User: The target is an HxlR-family transcriptional regulator from Nitrososphaera: MERRVHMSIVLDKSSGGFAGATGIARVLGKKWALLILENISAREAARFDDLKRALEGISSTVLSERLKELEHESLVVKKIYKRPPKIEYKLSDSARELQSIMDEIGRWQVRWKREKNLLKGGEGKMQLL

The starting nanobody, numbered sequentially, is: QVQLVESGGGVVQPGRSLRLSCAASGFNLSRFDTGWYRQAPGKQRELVARIERFSGTTNYADSVKGRFTISRDNSKNTMYLQMNSLKPEDTAVYYCAARLTTLLGYTQSYWGQGTQVTVSS

Folding the sequences together gives this model.
Amino acid sequence: MERRVHMSIVLDKSSGGFAGATGIARVLGKKWALLILENISAREAARFDDLKRALEGISSTVLSERLKELEHESLVVKKIYKRPPKIEYKLSDSARELQSIMDEIGRWQVRWKREKNLLKGGEGKMQLL
Amino acid sequence: QVQLVESGGGVVQPGRSLRLSCAASGFNLSRFDTGWYRQAPGKQRELVARIERFSGTTNYADSVKGRFTISRDNSKNTMYLQMNSLKPEDTAVYYCAARLTTLLGYTQSYWGQGTQVTVSS
Repeated sequence: MERRVHMSIVLDKSSGGFAGATGIARVLGKKWALLILENISAREAARFDDLKRALEGISSTVLSERLKELEHESLVVKKIYKRPPKIEYKLSDSARELQSIMDEIGRWQVRWKREKNLLKGGEGKMQLL
Repeated sequence: QVQLVESGGGVVQPGRSLRLSCAASGFNLSRFDTGWYRQAPGKQRELVARIERFSGTTNYADSVKGRFTISRDNSKNTMYLQMNSLKPEDTAVYYCAARLTTLLGYTQSYWGQGTQVTVSS
């Protein structure tokens, strides 16, 4: 007797994510996670206060929590210096590979927006800076 | 700390050339849309030239096409503006700028302090 496997996704309200999920979408689907990775990628060295300022509206508690989660997932590396004392956040090698994929999404997004504008009849010309 | 620093401005006679540099520290310019803006006394700041982050496409204001060339050297984390055949109307403070537009559509902009270019007889 054979039964079809029924797959379901259970959302965990307390975590704000997919319960039992192990895919990268669980990590990147948390608020601020993508923005944090993009802002670390844009910097030679990212400090907590630099990220706090760049991510308007994020609380220190949420930023700290997201950085710990990203470090746990091996996407962010915390560097601690003693002379002078400072803490910096950098992308792991895996996160640099992920950033290359996100860059391709960005390139696609430019084309997608251009196509949408053309489909609206062409009166919405691409605005110059 | 993120910083953009312009240099290469000065006073020159009409028809001469200048090369502006914009050195970045604290971030990687290749991750940004980058450009040069200028502001003449009593006028609004205007775009002069830009490099689009993903395509590398350059765009120029009509008033400078054929005379100015924007470029970027990623190994030096530096952007340049070569200004040829300078005219008195090019007199302005020139600013470099870097803009990050994230996948979610947020825009974060950084500006240099500016460098004065004066073209006079």

All structures and binding changes here are computed predictions, not experimental observations.

Assess whether the binder substitution Asn28Gly damages binding.

Model: It does; predicted binding suffers. This CDR1 position keeps its backbone hydrogen bond to target Ala42, but binder Phe27, Phe54 and Tyr106 lose packing contacts. Glycine may make the loop too flexible. The starting design remains the template.

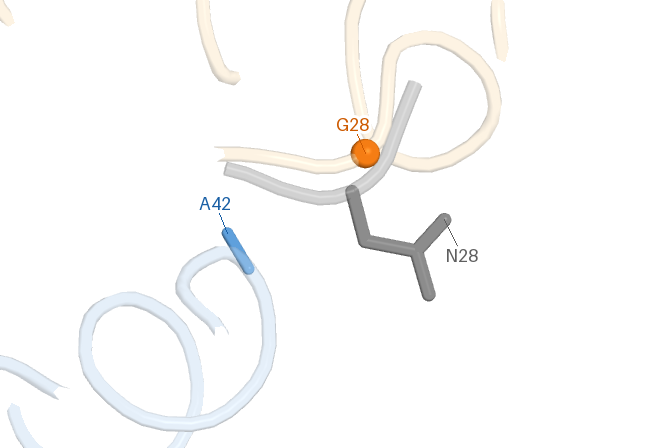
Asn28Gly beside target Ala42, with the old side chain gray, the new orange and target residues blue. Here and below, any dashes link polar atoms that lie close in one sampled model; the text goes by what most predictions agree on, which may be fewer bonds.

User: Characterise the effect of Asn28Pro, Arg50Asn, Leu100Thr and Leu104Phe together.

Model: Very unfavourable: modelled binding suffers greatly. Of these positions, only 28 makes a firm contact in the template, and proline lacks the backbone NH that may supply it. The variant cannot be placed reliably, so the cause stays uncertain.

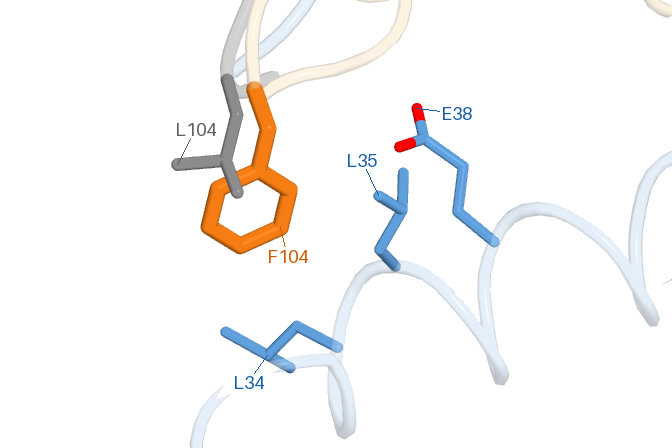
Leu104Phe with target Leu34, Leu35 and Glu38.

User: Is the Thr102Arg variant a stronger binder than the template, or a weaker one?

Model: A far weaker one, by prediction. The small CDR3 threonine rests against target Leu35 and Glu38, whereas arginine yields no dependable complex. Its bulk probably outweighs any attraction to the glutamate.

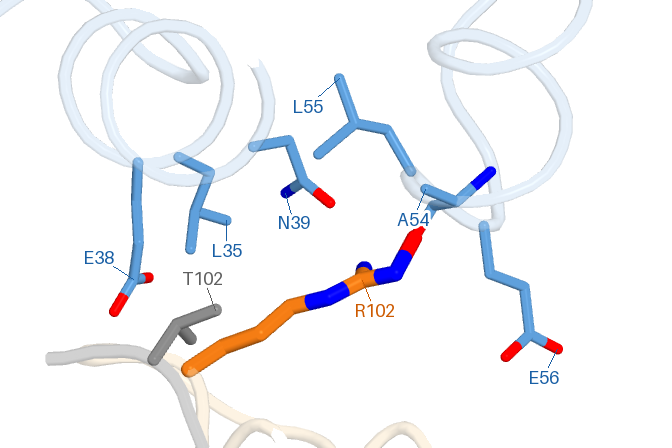
Thr102Arg with target Leu35, Glu38 and Asn39.

User: Summarise the binding consequence of Asn28Trp, Arg31Lys, Arg50Trp and Gln108Leu.

Model: Reduced predicted binding. Trp28 spreads across target residues 42 to 44, but Lys31 loses arginine's salt bridge to target Asp103, and nonpolar Leu108 cannot reproduce glutamine's hydrogen bonds to target Asn39 and Ala54. The polar losses may outweigh the added packing.

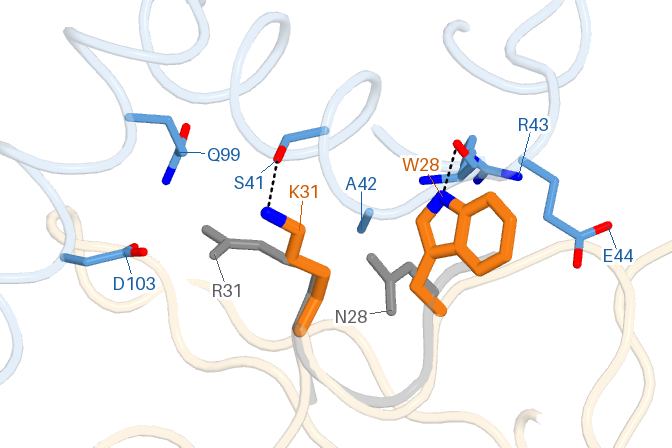
Asn28Trp and Arg31Lys with target Ala42, Arg43, Glu44 and Asp103.

User: Explain what Arg31Asn, Arg53Ala, Arg99Leu and Tyr106Val do to binding.

Model: They severely impair computed binding, leaving no trustworthy bound arrangement. Binder Arg31 and Arg53 both pair with target Asp103 in the template, so removing both charges is a plausible cause, though this round cannot isolate it.

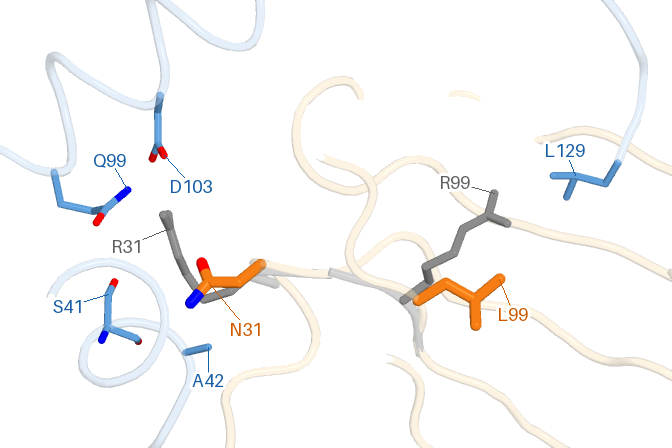
Arg31Asn and Arg99Leu, overlaid on the template's pose, with target Ser41, Asp103 and Leu129.

User: Assess whether Phe27Gln damages binding.

Model: It does; predicted binding suffers badly. The CDR1 ring lies against target Arg43, and with glutamine the binder finds no convincing placement. The ring may both cover the arginine and support its own loop.

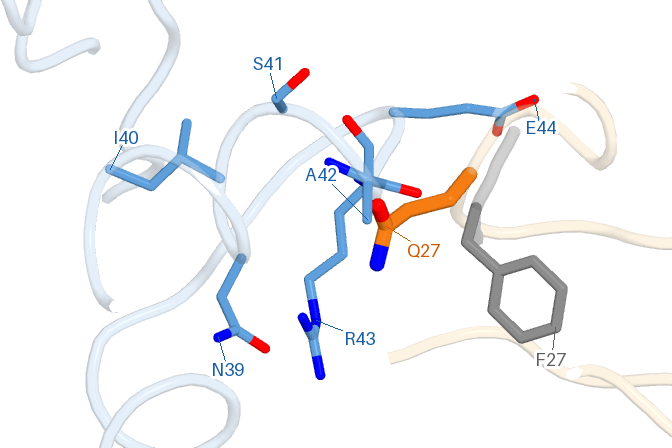
Phe27Gln, overlaid on the template's pose, with target Ala42, Arg43 and Glu44.

User: Characterise the effect of Gly26Ile, Arg31Lys, Arg50Tyr and Phe54Gly.

Model: Unfavourable: modelled binding suffers. Gly54 removes the CDR2 ring that covers target Asp103, Gly106 and Arg107, while Lys31 retains only its packing against target Ala42. The binder shifts, and new contacts with target Glu38 and Leu34 apparently fail to compensate.

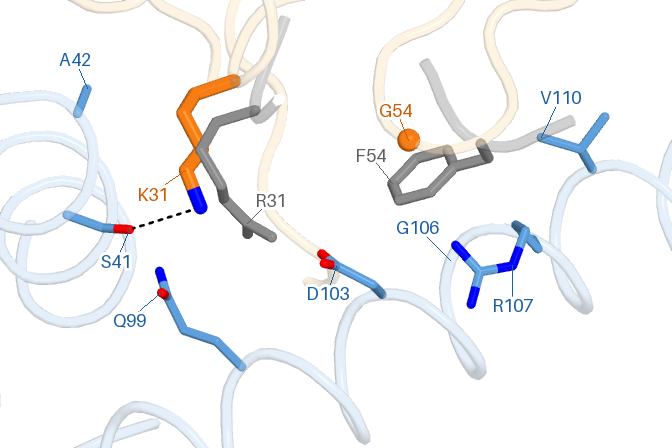
Arg31Lys and Phe54Gly with target Ala42, Asp103, Gly106 and Arg107.

User: Which better describes the Tyr106Gln variant: stronger than the template, or weaker?

Model: Stronger, by prediction. This CDR3 glutamine touches target Leu35 just as tyrosine does, but the binder repositions. Target Glu38 gains a salt bridge with binder Arg31 and packing from Leu100, while losing Thr102's packing and Leu103's backbone bond. The slimmer side chain may permit this fit. The variant becomes the template.

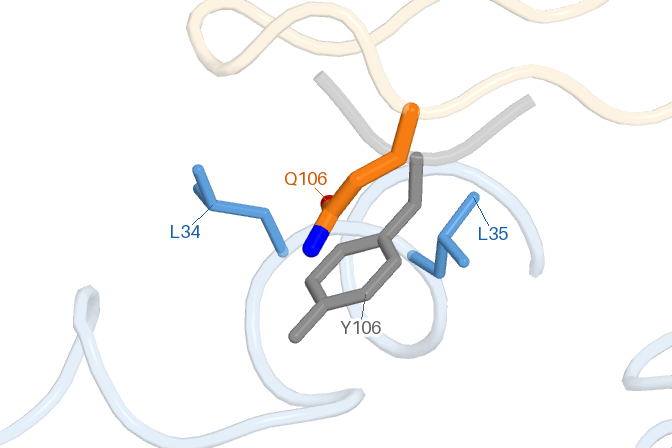
Tyr106Gln with target Leu34 and Leu35, the old binder overlaid on the new pose.

User: Summarise the binding consequence of Asn28Trp, Phe32Ile, Gln108Asn and Tyr110Phe.

Model: Reduced computed binding. Phe110 lacks the hydroxyl that bonds to target Asn39 and Arg43, Asn108 loses glutamine's hydrogen bonds, and Ile32 only grazes target Ala42. The pose changes, and new bonds to the backbone of target Arg43 and Glu44 seem insufficient to offset this.

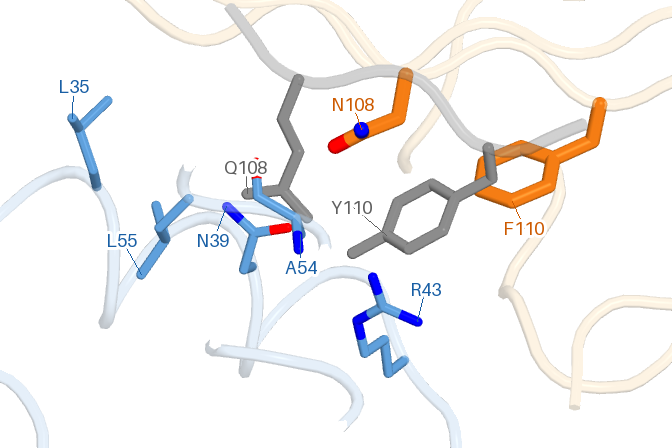
Gln108Asn and Tyr110Phe with target Asn39, Arg43 and Ala54.

User: Explain what Phe27Met, Arg31Leu, Phe54Thr and Leu100Asn do to binding.

Model: They sharply impair predicted binding, and no reliable complex emerges. Two aromatic rings disappear, along with the arginine bridging target Glu38 and Asp103 and the leucine against Glu38. Any of these losses could contribute.

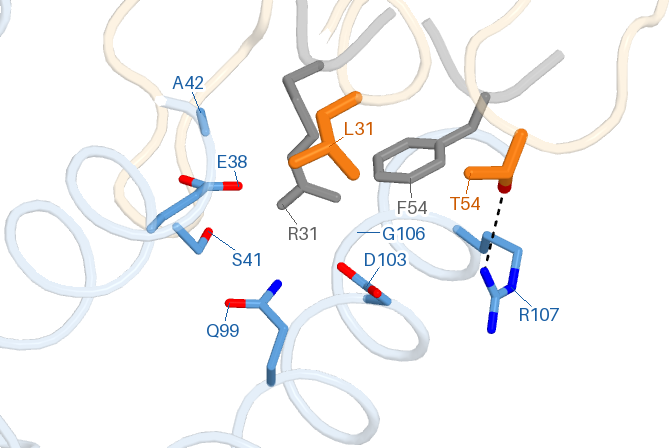
Arg31Leu and Phe54Thr with target Glu38, Asp103 and Arg107.

User: Assess whether Gly26His, Asn28Ile, Arg99Glu and Gln108Asn damage binding.

Model: They don't; modelled binding improves. His26 gains a backbone hydrogen bond with target Glu44, and Ile28 keeps the bond to target Ala42 while adding packing along residues 42 to 44. Asn108 still holds target Ala54 but loses the Asn39 bond, and position 99 makes no lasting contact either way. Binder Arg31 and Arg53 each lose a salt bridge, while Leu103 regains its backbone bond to target Glu38. Closer CDR1 packing is a plausible explanation, though no substitution is isolated. All four enter the template.

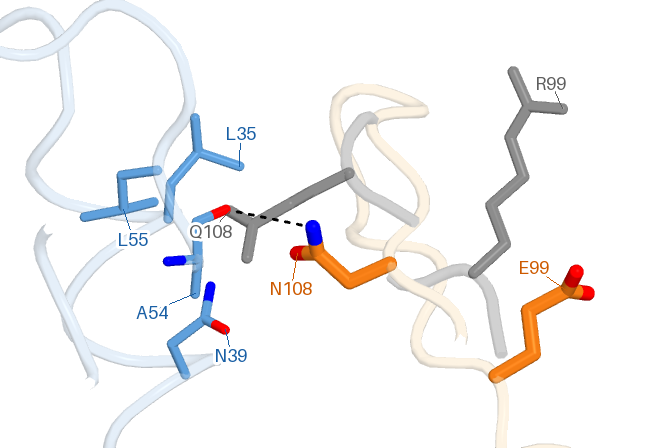
Gln108Asn and Arg99Glu with target Leu35, Asn39 and Ala54.

User: Characterise the effect of Ser55Thr.

Model: Neutral: predicted binding is essentially unaltered. The CDR2 serine has no consistent partner, and threonine merely brushes target Val110, probably too lightly to matter. The template keeps serine.

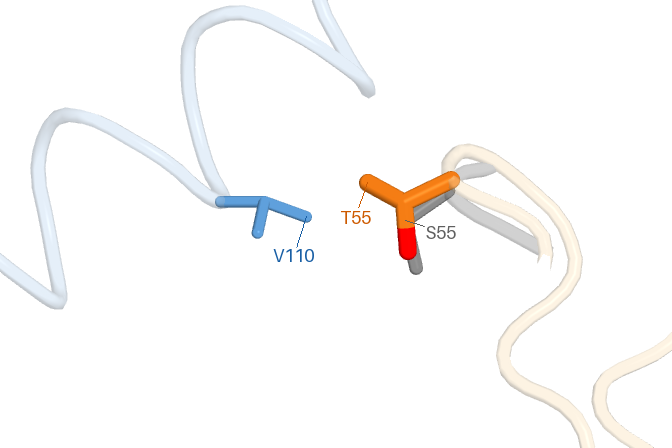
Ser55Thr with target Val110.

User: Is a variant with Phe54Tyr, Ser55Thr, Thr101Asn and Leu103Ile stronger than the template, or weaker?

Model: Stronger, in the predictions. Tyr54 preserves the ring's packing and adds a backbone hydrogen bond with target Arg107. Ile103, like leucine, sits against hydrophobic target Met102 and Ile105, and adds a backbone bond with target Gln109. Binder Arg53 also recovers its salt bridge to target Asp103. Thr55 and Asn101 have no steady partners, suggesting that positions 54 and 103 matter more. All four carry forward.

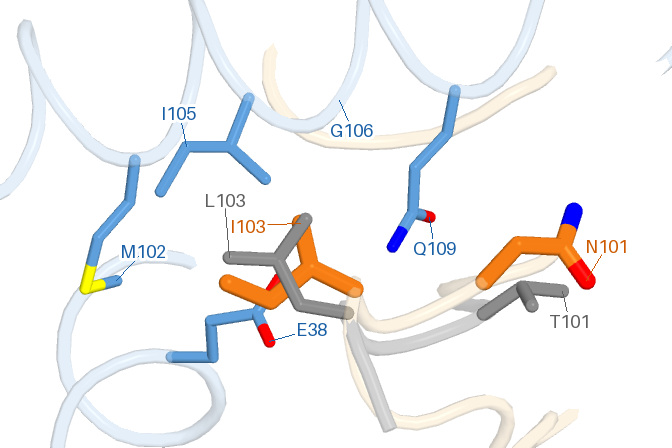
Leu103Ile and Thr101Asn with target Glu38, Met102, Ile105 and Gln109.

User: Summarise the binding consequence of Arg31Ser.

Model: Practically unaltered computed binding. Serine still touches target Ala42 but gives up the Ser41 hydrogen bond, Gln99 packing and Asp103 salt bridge. The contacts don't explain why this costs so little. The template retains arginine.

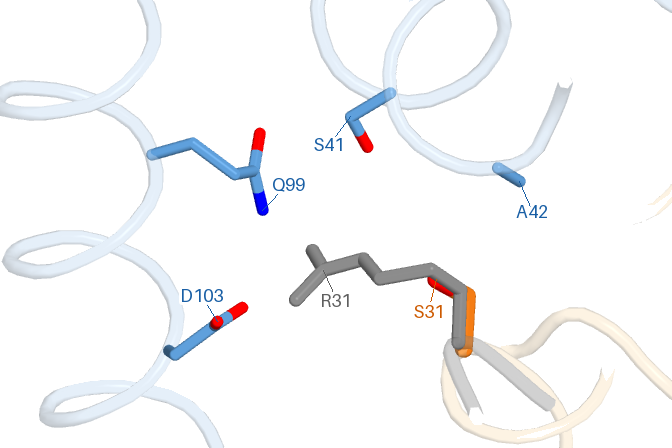
Arg31Ser with target Ser41, Ala42, Gln99 and Asp103.

User: Explain what Gln106Val does to binding.

Model: It leaves predicted binding about unchanged. Valine drops glutamine's contacts with target Leu35 and Ala54, and binder Ile103 loses its backbone bonds. New salt bridges from binder Arg31 and Arg53 to target Glu38 may compensate. Glutamine stays.

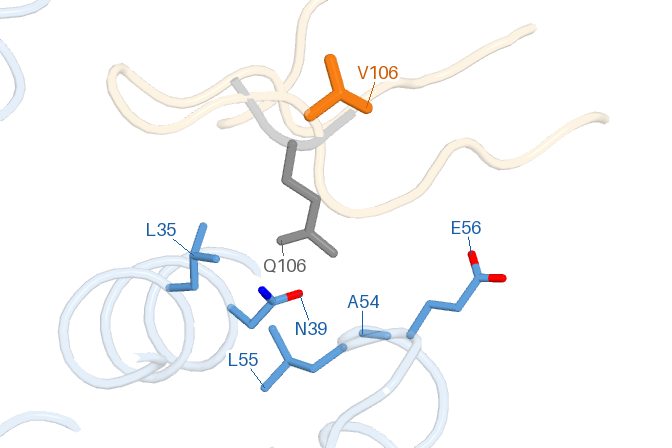
Gln106Val with target Leu35, Asn39 and Ala54.

User: Assess whether Phe27Glu damages binding.

Model: It does; modelled binding suffers. Despite its opposite charge, glutamate only skims target Arg43 and forms no salt bridge. As in the Phe27Gln round, a polar side chain seems a poor replacement for the ring's broad surface.

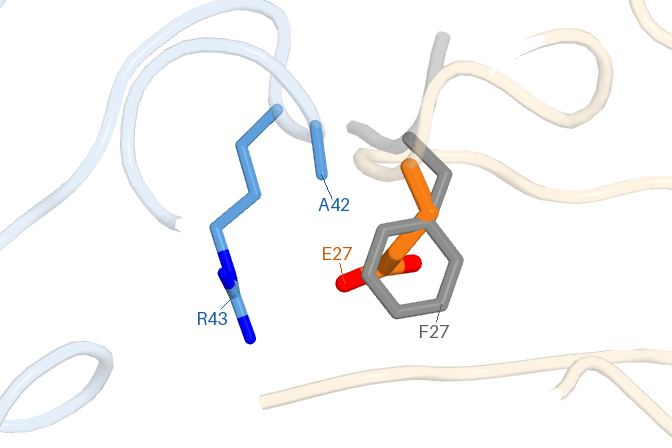
Phe27Glu with target Ala42 and Arg43.

User: Which design is best overall?

Model: The template carrying Gly26His, Asn28Ile, Phe54Tyr, Ser55Thr, Arg99Glu, Thr101Asn, Leu103Ile, Tyr106Gln and Gln108Asn, which is predicted to bind far better than the start: QVQLVESGGGVVQPGRSLRLSCAASHFILSRFDTGWYRQAPGKQRELVARIERYTGTTNYADSVKGRFTISRDNSKNTMYLQMNSLKPEDTAVYYCAAELNTILGQTNSYWGQGTQVTVSS

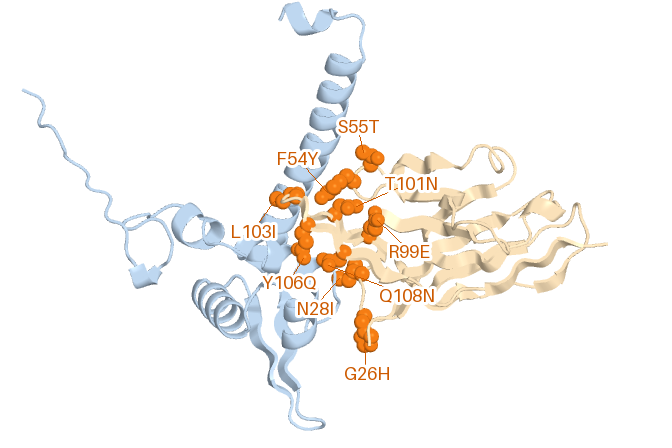
The final complex, with the target pale blue, the binder pale orange and substituted side chains as orange spheres.

User: What does this target want from a binder?

Model: The predictions favour a CDR1 that lies along target residues 42 to 44, with backbone bonds from positions 26 and 28, phenylalanines at 27 and 32, and packing from isoleucine at 28. In CDR2, they favour an aromatic residue at 54 over target Gly106, with Arg53 near target Asp103. Binder Arg31 shares that partner, although serine does about as well.

In CDR3, the favoured design has a small threonine at 102, an aliphatic side chain at 103 against target Met102 and Ile105, and leucines at 100 and 104 for packing. An amide at 108 bonds to the backbone of target Ala54, and Tyr110 bonds to target Arg43. At 106, glutamine is preferred to tyrosine, and valine is tolerated.

The clearest things to avoid are glutamine or glutamate at 27, glycine at 28 and arginine at 102. Removing the ring at 54, the hydroxyl at 110 or both arginines at 31 and 53 also accompanies weaker predicted binding, though that evidence comes only from combined substitutions.